The target is a thiamine-binding protein domain-containing protein from Bacteroidota.

Target sequence: MEKQVTAEMSFFPVQTGDYKSEINKAIEIIRGFNLEYKIGLLSTTVRGDQTLIFKMVYKVFSSMDEQCKFVLSVKYSNLPL

Starting antibody Fv, numbered sequentially along each chain: VH: QVQLVQSGAEVKKPGSSVKVSCKASGGTSNHFSPSWVRQAPGQGLEWMGWIIPVAGVTNYAQKFQGRVIITADESSNTAYMELNSLKSEDTAVYYCAKPISEVTPSGIVKLRRFLAIWGQGTMVTVSS VL: DIVLTQTPLSLPVSLGDQASISCRSSQSVLHSDGYNYLHWYLQKPGQSPKLLIYKASNRHSGVPDRFSGSGSGTDFTLKISRVEAEDLGVYFCSQSVNVYAQTFGAGTKLELK

Here is the predicted structure of the unmutated complex.
Amino acid sequence: MEKQVTAEMSFFPVQTGDYKSEINKAIEIIRGFNLEYKIGLLSTTVRGDQTLIFKMVYKVFSSMDEQCKFVLSVKYSNLPL
Amino acid sequence: QVQLVQSGAEVKKPGSSVKVSCKASGGTSNHFSPSWVRQAPGQGLEWMGWIIPVAGVTNYAQKFQGRVIITADESSNTAYMELNSLKSEDTAVYYCAKPISEVTPSGIVKLRRFLAIWGQGTMVTVSS
Amino acid sequence: DIVLTQTPLSLPVSLGDQASISCRSSQSVLHSDGYNYLHWYLQKPGQSPKLLIYKASNRHSGVPDRFSGSGSGTDFTLKISRVEAEDLGVYFCSQSVNVYAQTFGAGTKLELK
């Protein structure tokens, strides 16, 4: 059985004049994981299988590490909805 | 509307391999994560596995573990299913199929975990 | 793996009859999100399967309201209130509670007497 995890993610590109482009790249990575998500004003909330959630966070970091400097903040929760 | 178009029918000898393609058109540009399902003549549906290309994750039904390889080319929105060491019982129609996403009124994007869109099927015949 | 058992395997009907098809799972398909991930497909002769009902009771877009699904946990039923000629074919249940181990029932052939 899947274990459900929620991640609240905030991706802050720094040292770039094109921060919206970098944010969009990060969001496109999230879209590819077949997870439930909502894009908010300050963060993106993603929910789904624990294994996929942690792989998704790793993939966002590792892929964007090649693109720009950034801060990525993530809160994880195992609470039921 | 997303459509899935599969490669044409194939006739194969026992012991060989087959690679079936599935191309998505008219839909999302970045992420094509289909399942593969087969159906032997006169028989039921049998789930083979799926892929999430961006994650580098494949998942195969136990029956096909070791014989099936599912891959995808994100740039062309095409997925492939390769089945090795073919036997006569592998004669079947092979389908690719995908779920659809929904957006709730509150803006939540959910992947519906059911196969809403199916390709036309590819008949693979294994005979000597 | 979760095994889905459909009954009956063949269901002869007359047009206008009510039809009822059962799907029983070897394990619960109730997910922690509160939904039963049990789905129904119809495959008409010579065609690909088409989705009818998702998450036990929700009709897919374009599916007539004569189709209804019910059940929870391990026992599920698909009902057709008045069978029409276009409803003939093979009905499959499917579960996706665990995306890593999806399965199908063996099918129920709905056919004319």

Every structure and every effect on binding here is a computed prediction, not a measurement.

Step 1 is heavy H31F + I52Y. His31 in CDR-H1 hydrogen-bonds to the backbone of target Glu28 and lies against Arg31 and Gly32, while Ile52 in CDR-H2 rests on target Phe33 and Leu52. Introducing the pair decreases predicted affinity, and the starting design stays. The complex cannot be placed reliably, so no contacts explain the result, although phenylalanine cannot make histidine's side-chain hydrogen bond.

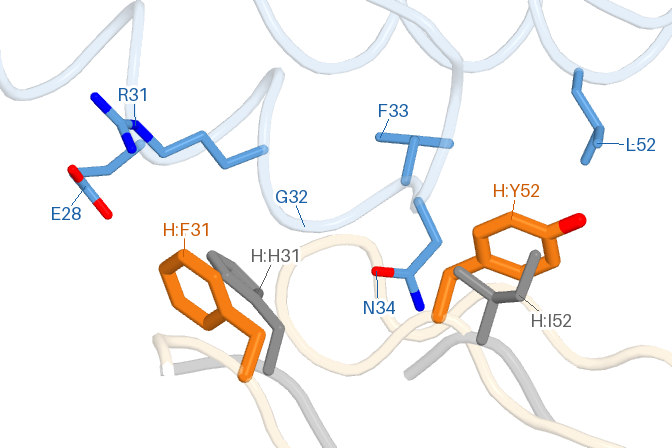
Heavy H31F + I52Y by target Glu28, Arg31, Phe33 and Leu52, with old side chains gray, new ones orange and target residues blue. These views use one predicted model apiece and draw its polar contacts as dashes; the description keeps to bonds found in a majority of the models.

Step 2 is heavy S33N + I108T. Ser33 in CDR-H1 only grazes target Gly32 and Asn34, and Ile108 in CDR-H3 lies against target Glu36 and Lys38. Predicted affinity improves greatly, and both mutations are carried forward. Asn33 hydrogen-bonds to the Gly32 backbone and to Asn34, while Thr108 keeps only Glu36. The longer amide plausibly reaches polar partners that serine could not, though neither mutation is tested alone.

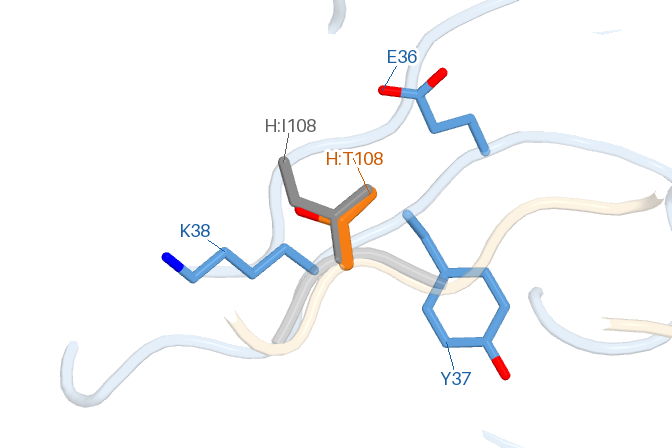
Heavy I108T beside target Glu36, Tyr37 and Lys38.

Step 3 is heavy V109K + light Y100R. Val109 in CDR-H3 pairs backbone to backbone with target Tyr37 and leans on it. Tyr100 in CDR-L3 hydrogen-bonds to target Asp49 and touches Glu2. Within the binder, the change sharply decreases predicted affinity and is dropped. Lys109 keeps the pairing but brings positive charge near target Arg31. Arg100 forms a salt bridge with Asp49, which may not repay that repulsion or the lost aromatic ring.

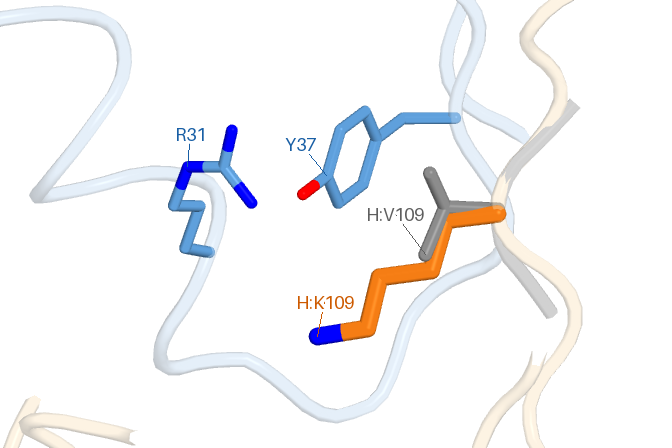
Heavy V109K near target Arg31 and Tyr37.

Step 4 is heavy N33L + I52V. Asn33 bonds to target Gly32 and Asn34, and Ile52 contacts target Phe33, Asn34 and Leu52. Introducing these mutations lowers predicted affinity far below the best design so far. Leu33 touches Asn34 without hydrogen bonds, the shorter Val52 no longer reaches Asn34, and heavy Asn30 loses a bond to target Glu28. This target loop seems to need a polar partner as well as close packing.

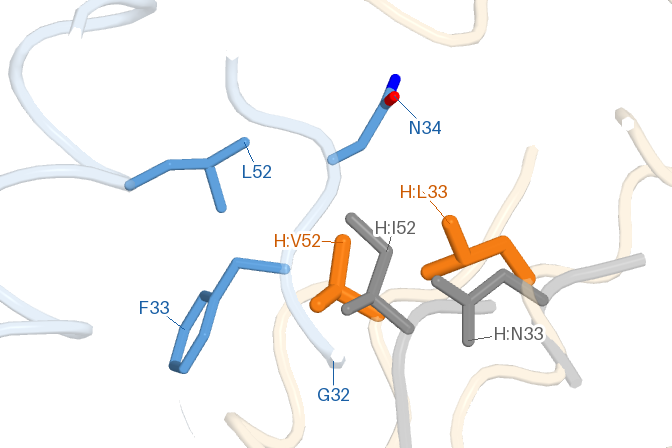
Heavy N33L + I52V around target Gly32, Phe33, Asn34 and Leu52.

Step 5 is heavy A55F + T108I. Ala55 in CDR-H2 sits against target Phe33, and Thr108 against target Glu36. Predicted affinity declines steeply, and the pair is discarded. No dependable binding arrangement emerges. Isoleucine fitted at 108 in the starting design, so crowding by heavy Phe55 is the likelier cause.

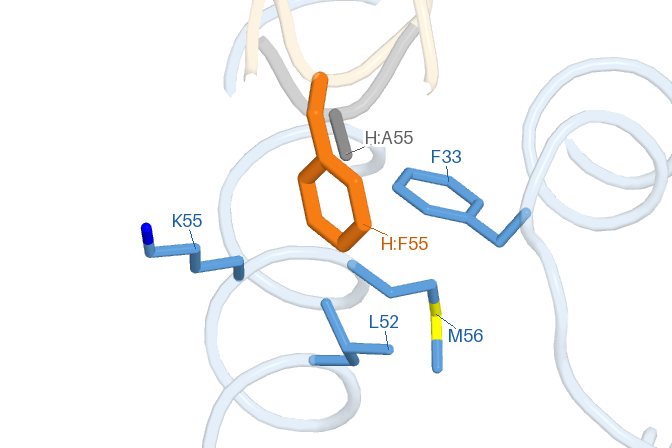
Heavy A55F near target Phe33, Leu52, Lys55 and Met56.

Step 6 is heavy S101K + light V99I. Ser101 in CDR-H3 has no lasting target contact, and Val99 in CDR-L3 only brushes target Glu2. The change increases predicted affinity, giving a new best design so far. Lys101 hydrogen-bonds to the backbone of target Arg31, while Ile99 makes a backbone hydrogen bond to Glu2 and lies against Glu2 and Asp49. Heavy Ala55 gains target Lys59 and light His31 bonds to target Gln4, though heavy Asn30 releases Glu28. Added reach may help at both positions.

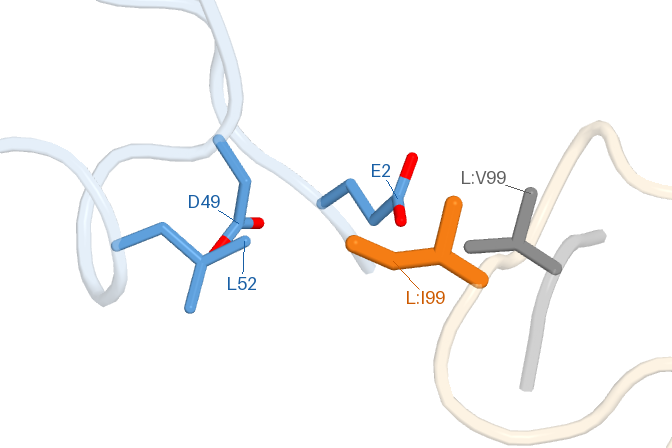
Light V99I beside target Glu2, Asp49 and Leu52.

Step 7 is heavy K101Q + light N98R. Lys101 holds the target Arg31 backbone, and Asn98 in CDR-L3 skims target Glu2. Introducing the pair decreases predicted affinity, so it is not kept. Gln101 only grazes Arg31 and Tyr37, and Arg98 forms no salt bridge with Glu2. Light His31 also loses its bond to target Gln4. Glutamine may be too short to replace lysine.

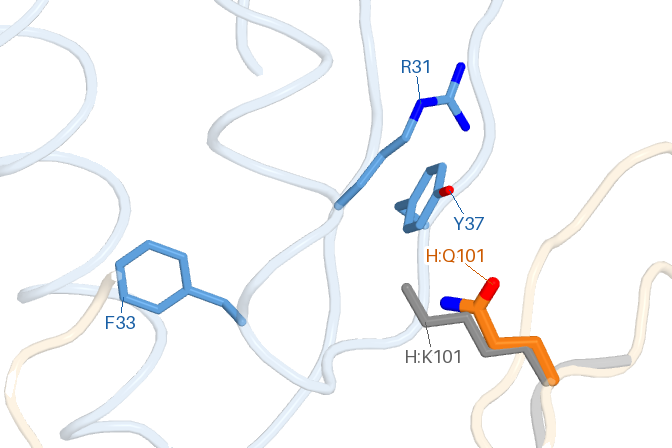
Heavy K101Q near target Arg31, Phe33 and Tyr37.

Step 8 is light N98K + I99Y. Asn98 is marginally in contact with target Glu2, whereas Ile99 bonds to Glu2 through its backbone and rests on Glu2 and Asp49. Predicted affinity falls far below the best design so far. Lys98 gains nothing, and Tyr99 merely brushes target Glu2 and Asn34, without the backbone bond. The ring probably fits poorly where a compact branched side chain sat.

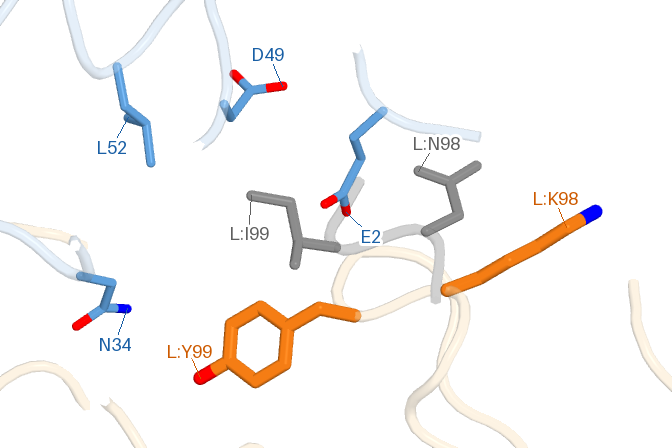
Light N98K + I99Y near target Glu2, Asn34, Asp49 and Leu52.

Step 9 is heavy I52Y + K101Q. Ile52 lies against target Phe33, Asn34 and Leu52, and Lys101 bonds to target Arg31. Within the binder, this change decreases predicted affinity and is set aside. Tyr52 keeps its neighbours and hydrogen-bonds to Asn34, but heavy Asn33 loses its hold on Gly32 and Asn34, and Gln101 loses Arg31. Tyrosine may displace Asn33. A new salt bridge from heavy Lys110 to target Glu36 does not appear to compensate.

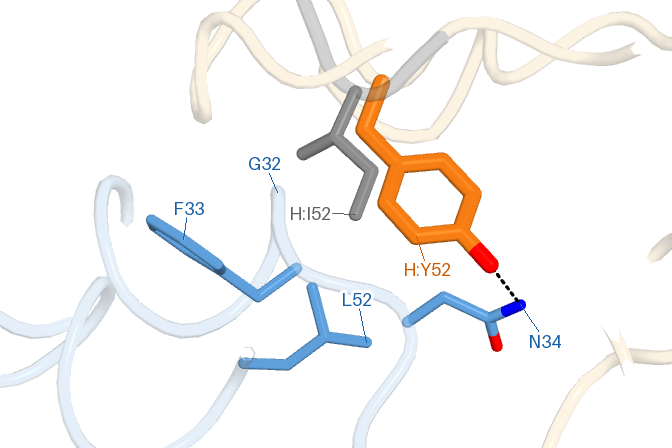
Heavy I52Y among target Gly32, Phe33, Asn34 and Leu52.

Step 10 is heavy G107L + T108V. Gly107 in CDR-H3 passes lightly by target Tyr37 and Lys38, and Thr108 contacts target Glu36. Introducing them reduces predicted affinity, and neither is retained. Leu107 adds no firm contact, Val108 reaches Glu36 and Lys38, and light His31 loses its bond to target Gln4. The loop may need glycine's flexibility, but the contacts leave the cause open.

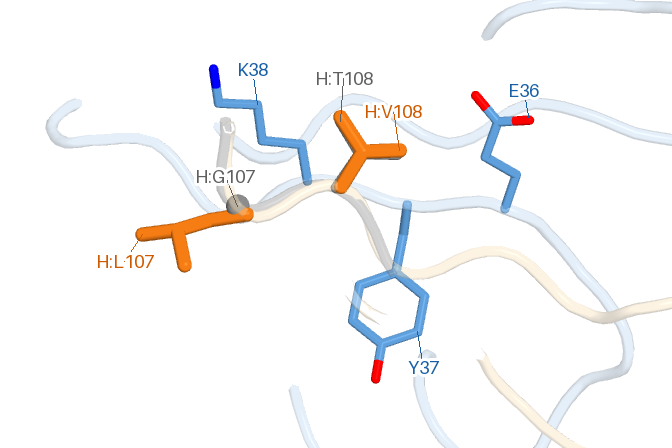
Heavy G107L + T108V along target Glu36, Tyr37 and Lys38.

Step 11 is heavy V57I + L111S. Val57 in CDR-H2 touches target Lys55, and Leu111 in CDR-H3 touches target Asn34. Predicted affinity shows no real departure from the best design so far, which stands. Ile57 extends to target Phe33 and Leu52, Ser111 still meets Asn34, and the light His31 bond to target Gln4 disappears. Gains and losses may cancel, or both mutations may matter little.

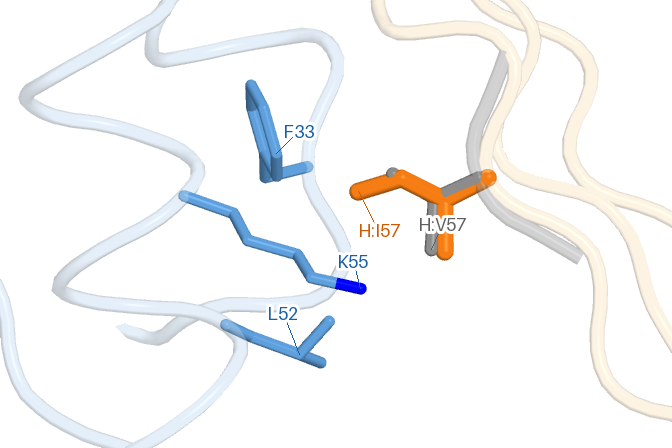
Heavy V57I against target Phe33, Leu52 and Lys55.

Step 12 is heavy K110H + light V97R. Lys110 in CDR-H3 lies along target Glu36, and Val97 in CDR-L3 grazes target Glu2. The change decreases predicted affinity and is dropped. His110 hydrogen-bonds to Glu36, but Arg97 only skims target Met1 and Glu2. Heavy Val54 and Ala55 lose target Ile29 and Lys59, respectively. Giving up a full positive charge beside Glu36 could contribute.

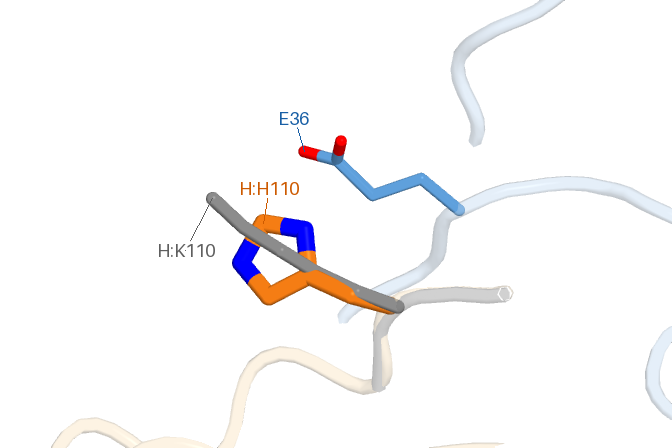
Heavy K110H beside target Glu36.

Step 13 is light V97Y + Y100M. Val97 has slight contact with target Glu2, while Tyr100 covers and hydrogen-bonds to target Asp49. Introducing the pair lowers predicted affinity, leaving the best design so far in place. Tyr97 stays peripheral, and Met100 meets target Asp49 and Leu52 without a hydrogen bond. Light Ile99 loses its Glu2 bond and Asp49 contact, suggesting that Tyr100 helps position the loop.

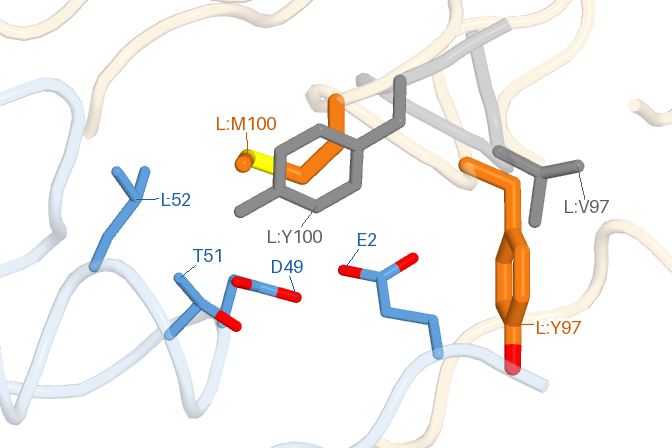
Light V97Y + Y100M near target Glu2, Asp49, Thr51 and Leu52.

Step 14 is heavy A55G + T108I. Ala55 contacts target Phe33 and Lys59, and Thr108 contacts target Glu36. Predicted affinity is about level with the best design so far, and the pair is not adopted. Gly55 loosens against both neighbours, Ile108 adds target Lys38, and light His31 gains a bond to target Glu2. This tolerance of Ile108 points toward Asn33 as the main gain in step 2, and toward heavy Phe55 as the problem in step 5.

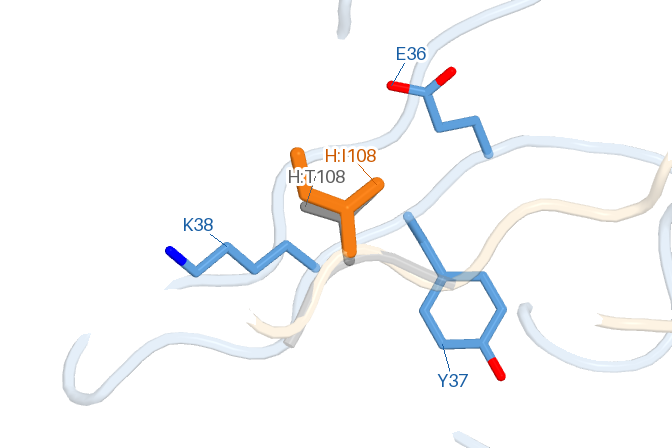
Heavy T108I beside target Glu36, Tyr37 and Lys38.

Step 15 is heavy V57I + light A101S. Val57 touches target Lys55, and Ala101 in CDR-L3 has no persistent target contact. Within the binder, the change increases predicted affinity, and both mutations are kept. Ile57 again spreads over target Phe33, Leu52 and Lys55, while light Ser101 stays off the target. Heavy Asn33 packs less against Asn34 but keeps its hydrogen bonds. Fuller hydrophobic coverage is a plausible reason, yet Ile57 brought no net gain in step 11, so serine may help indirectly.

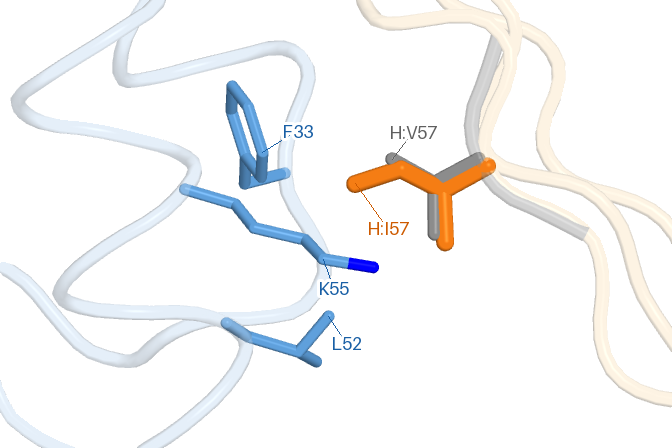
Heavy V57I next to target Phe33, Leu52 and Lys55.

The best design overall comes from step 15 and carries heavy S33N + V57I + S101K + I108T and light V99I + A101S. Its interface is confidently modelled, and its predicted affinity is far above that of the start.

Final sequence: VH: QVQLVQSGAEVKKPGSSVKVSCKASGGTSNHFNPSWVRQAPGQGLEWMGWIIPVAGITNYAQKFQGRVIITADESSNTAYMELNSLKSEDTAVYYCAKPIKEVTPSGTVKLRRFLAIWGQGTMVTVSS VL: DIVLTQTPLSLPVSLGDQASISCRSSQSVLHSDGYNYLHWYLQKPGQSPKLLIYKASNRHSGVPDRFSGSGSGTDFTLKISRVEAEDLGVYFCSQSVNIYSQTFGAGTKLELK

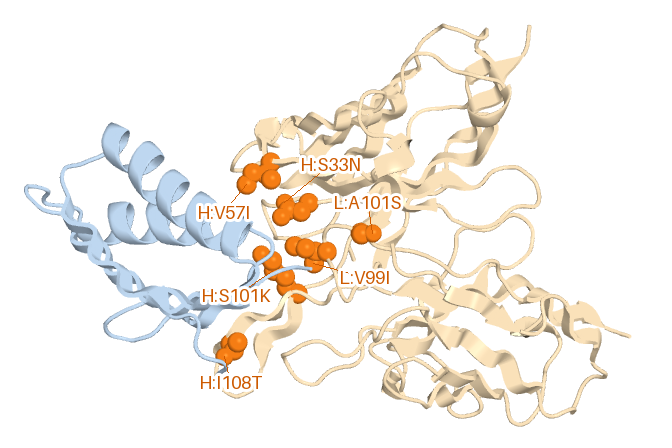
The whole final complex, with the target pale blue, the binder pale orange and side chains that differ from the start as orange spheres.

Against this target, the predictions favor modestly sized aliphatic side chains around target Phe33 and Leu52, supplied by heavy Ile52, Val54, Ala55 and Ile57. Beside that patch they favor hydrogen-bonding groups: heavy His31 for target Glu28, heavy Asn33 for Gly32 and Asn34, and the long heavy Lys101 for the Arg31 backbone. Along the target's Glu36 to Lys38 strand, they favor backbone bonds from heavy Ser106 and an uncharged Val109, with Gly107 retained, threonine or isoleucine at 108, and Lys110 by Glu36. Target Glu2 and Asp49 suit the salt bridge from heavy Arg113 to Glu2, a branched light Ile99 and the hydroxyl-bearing ring of light Tyr100.

Although always tested in pairs, the changes that the predictions advise against are large aromatics at heavy 52 and 55 or light 99, positive charge at heavy 109, and basic residues at light 97 or 98, which stay peripheral to target Glu2.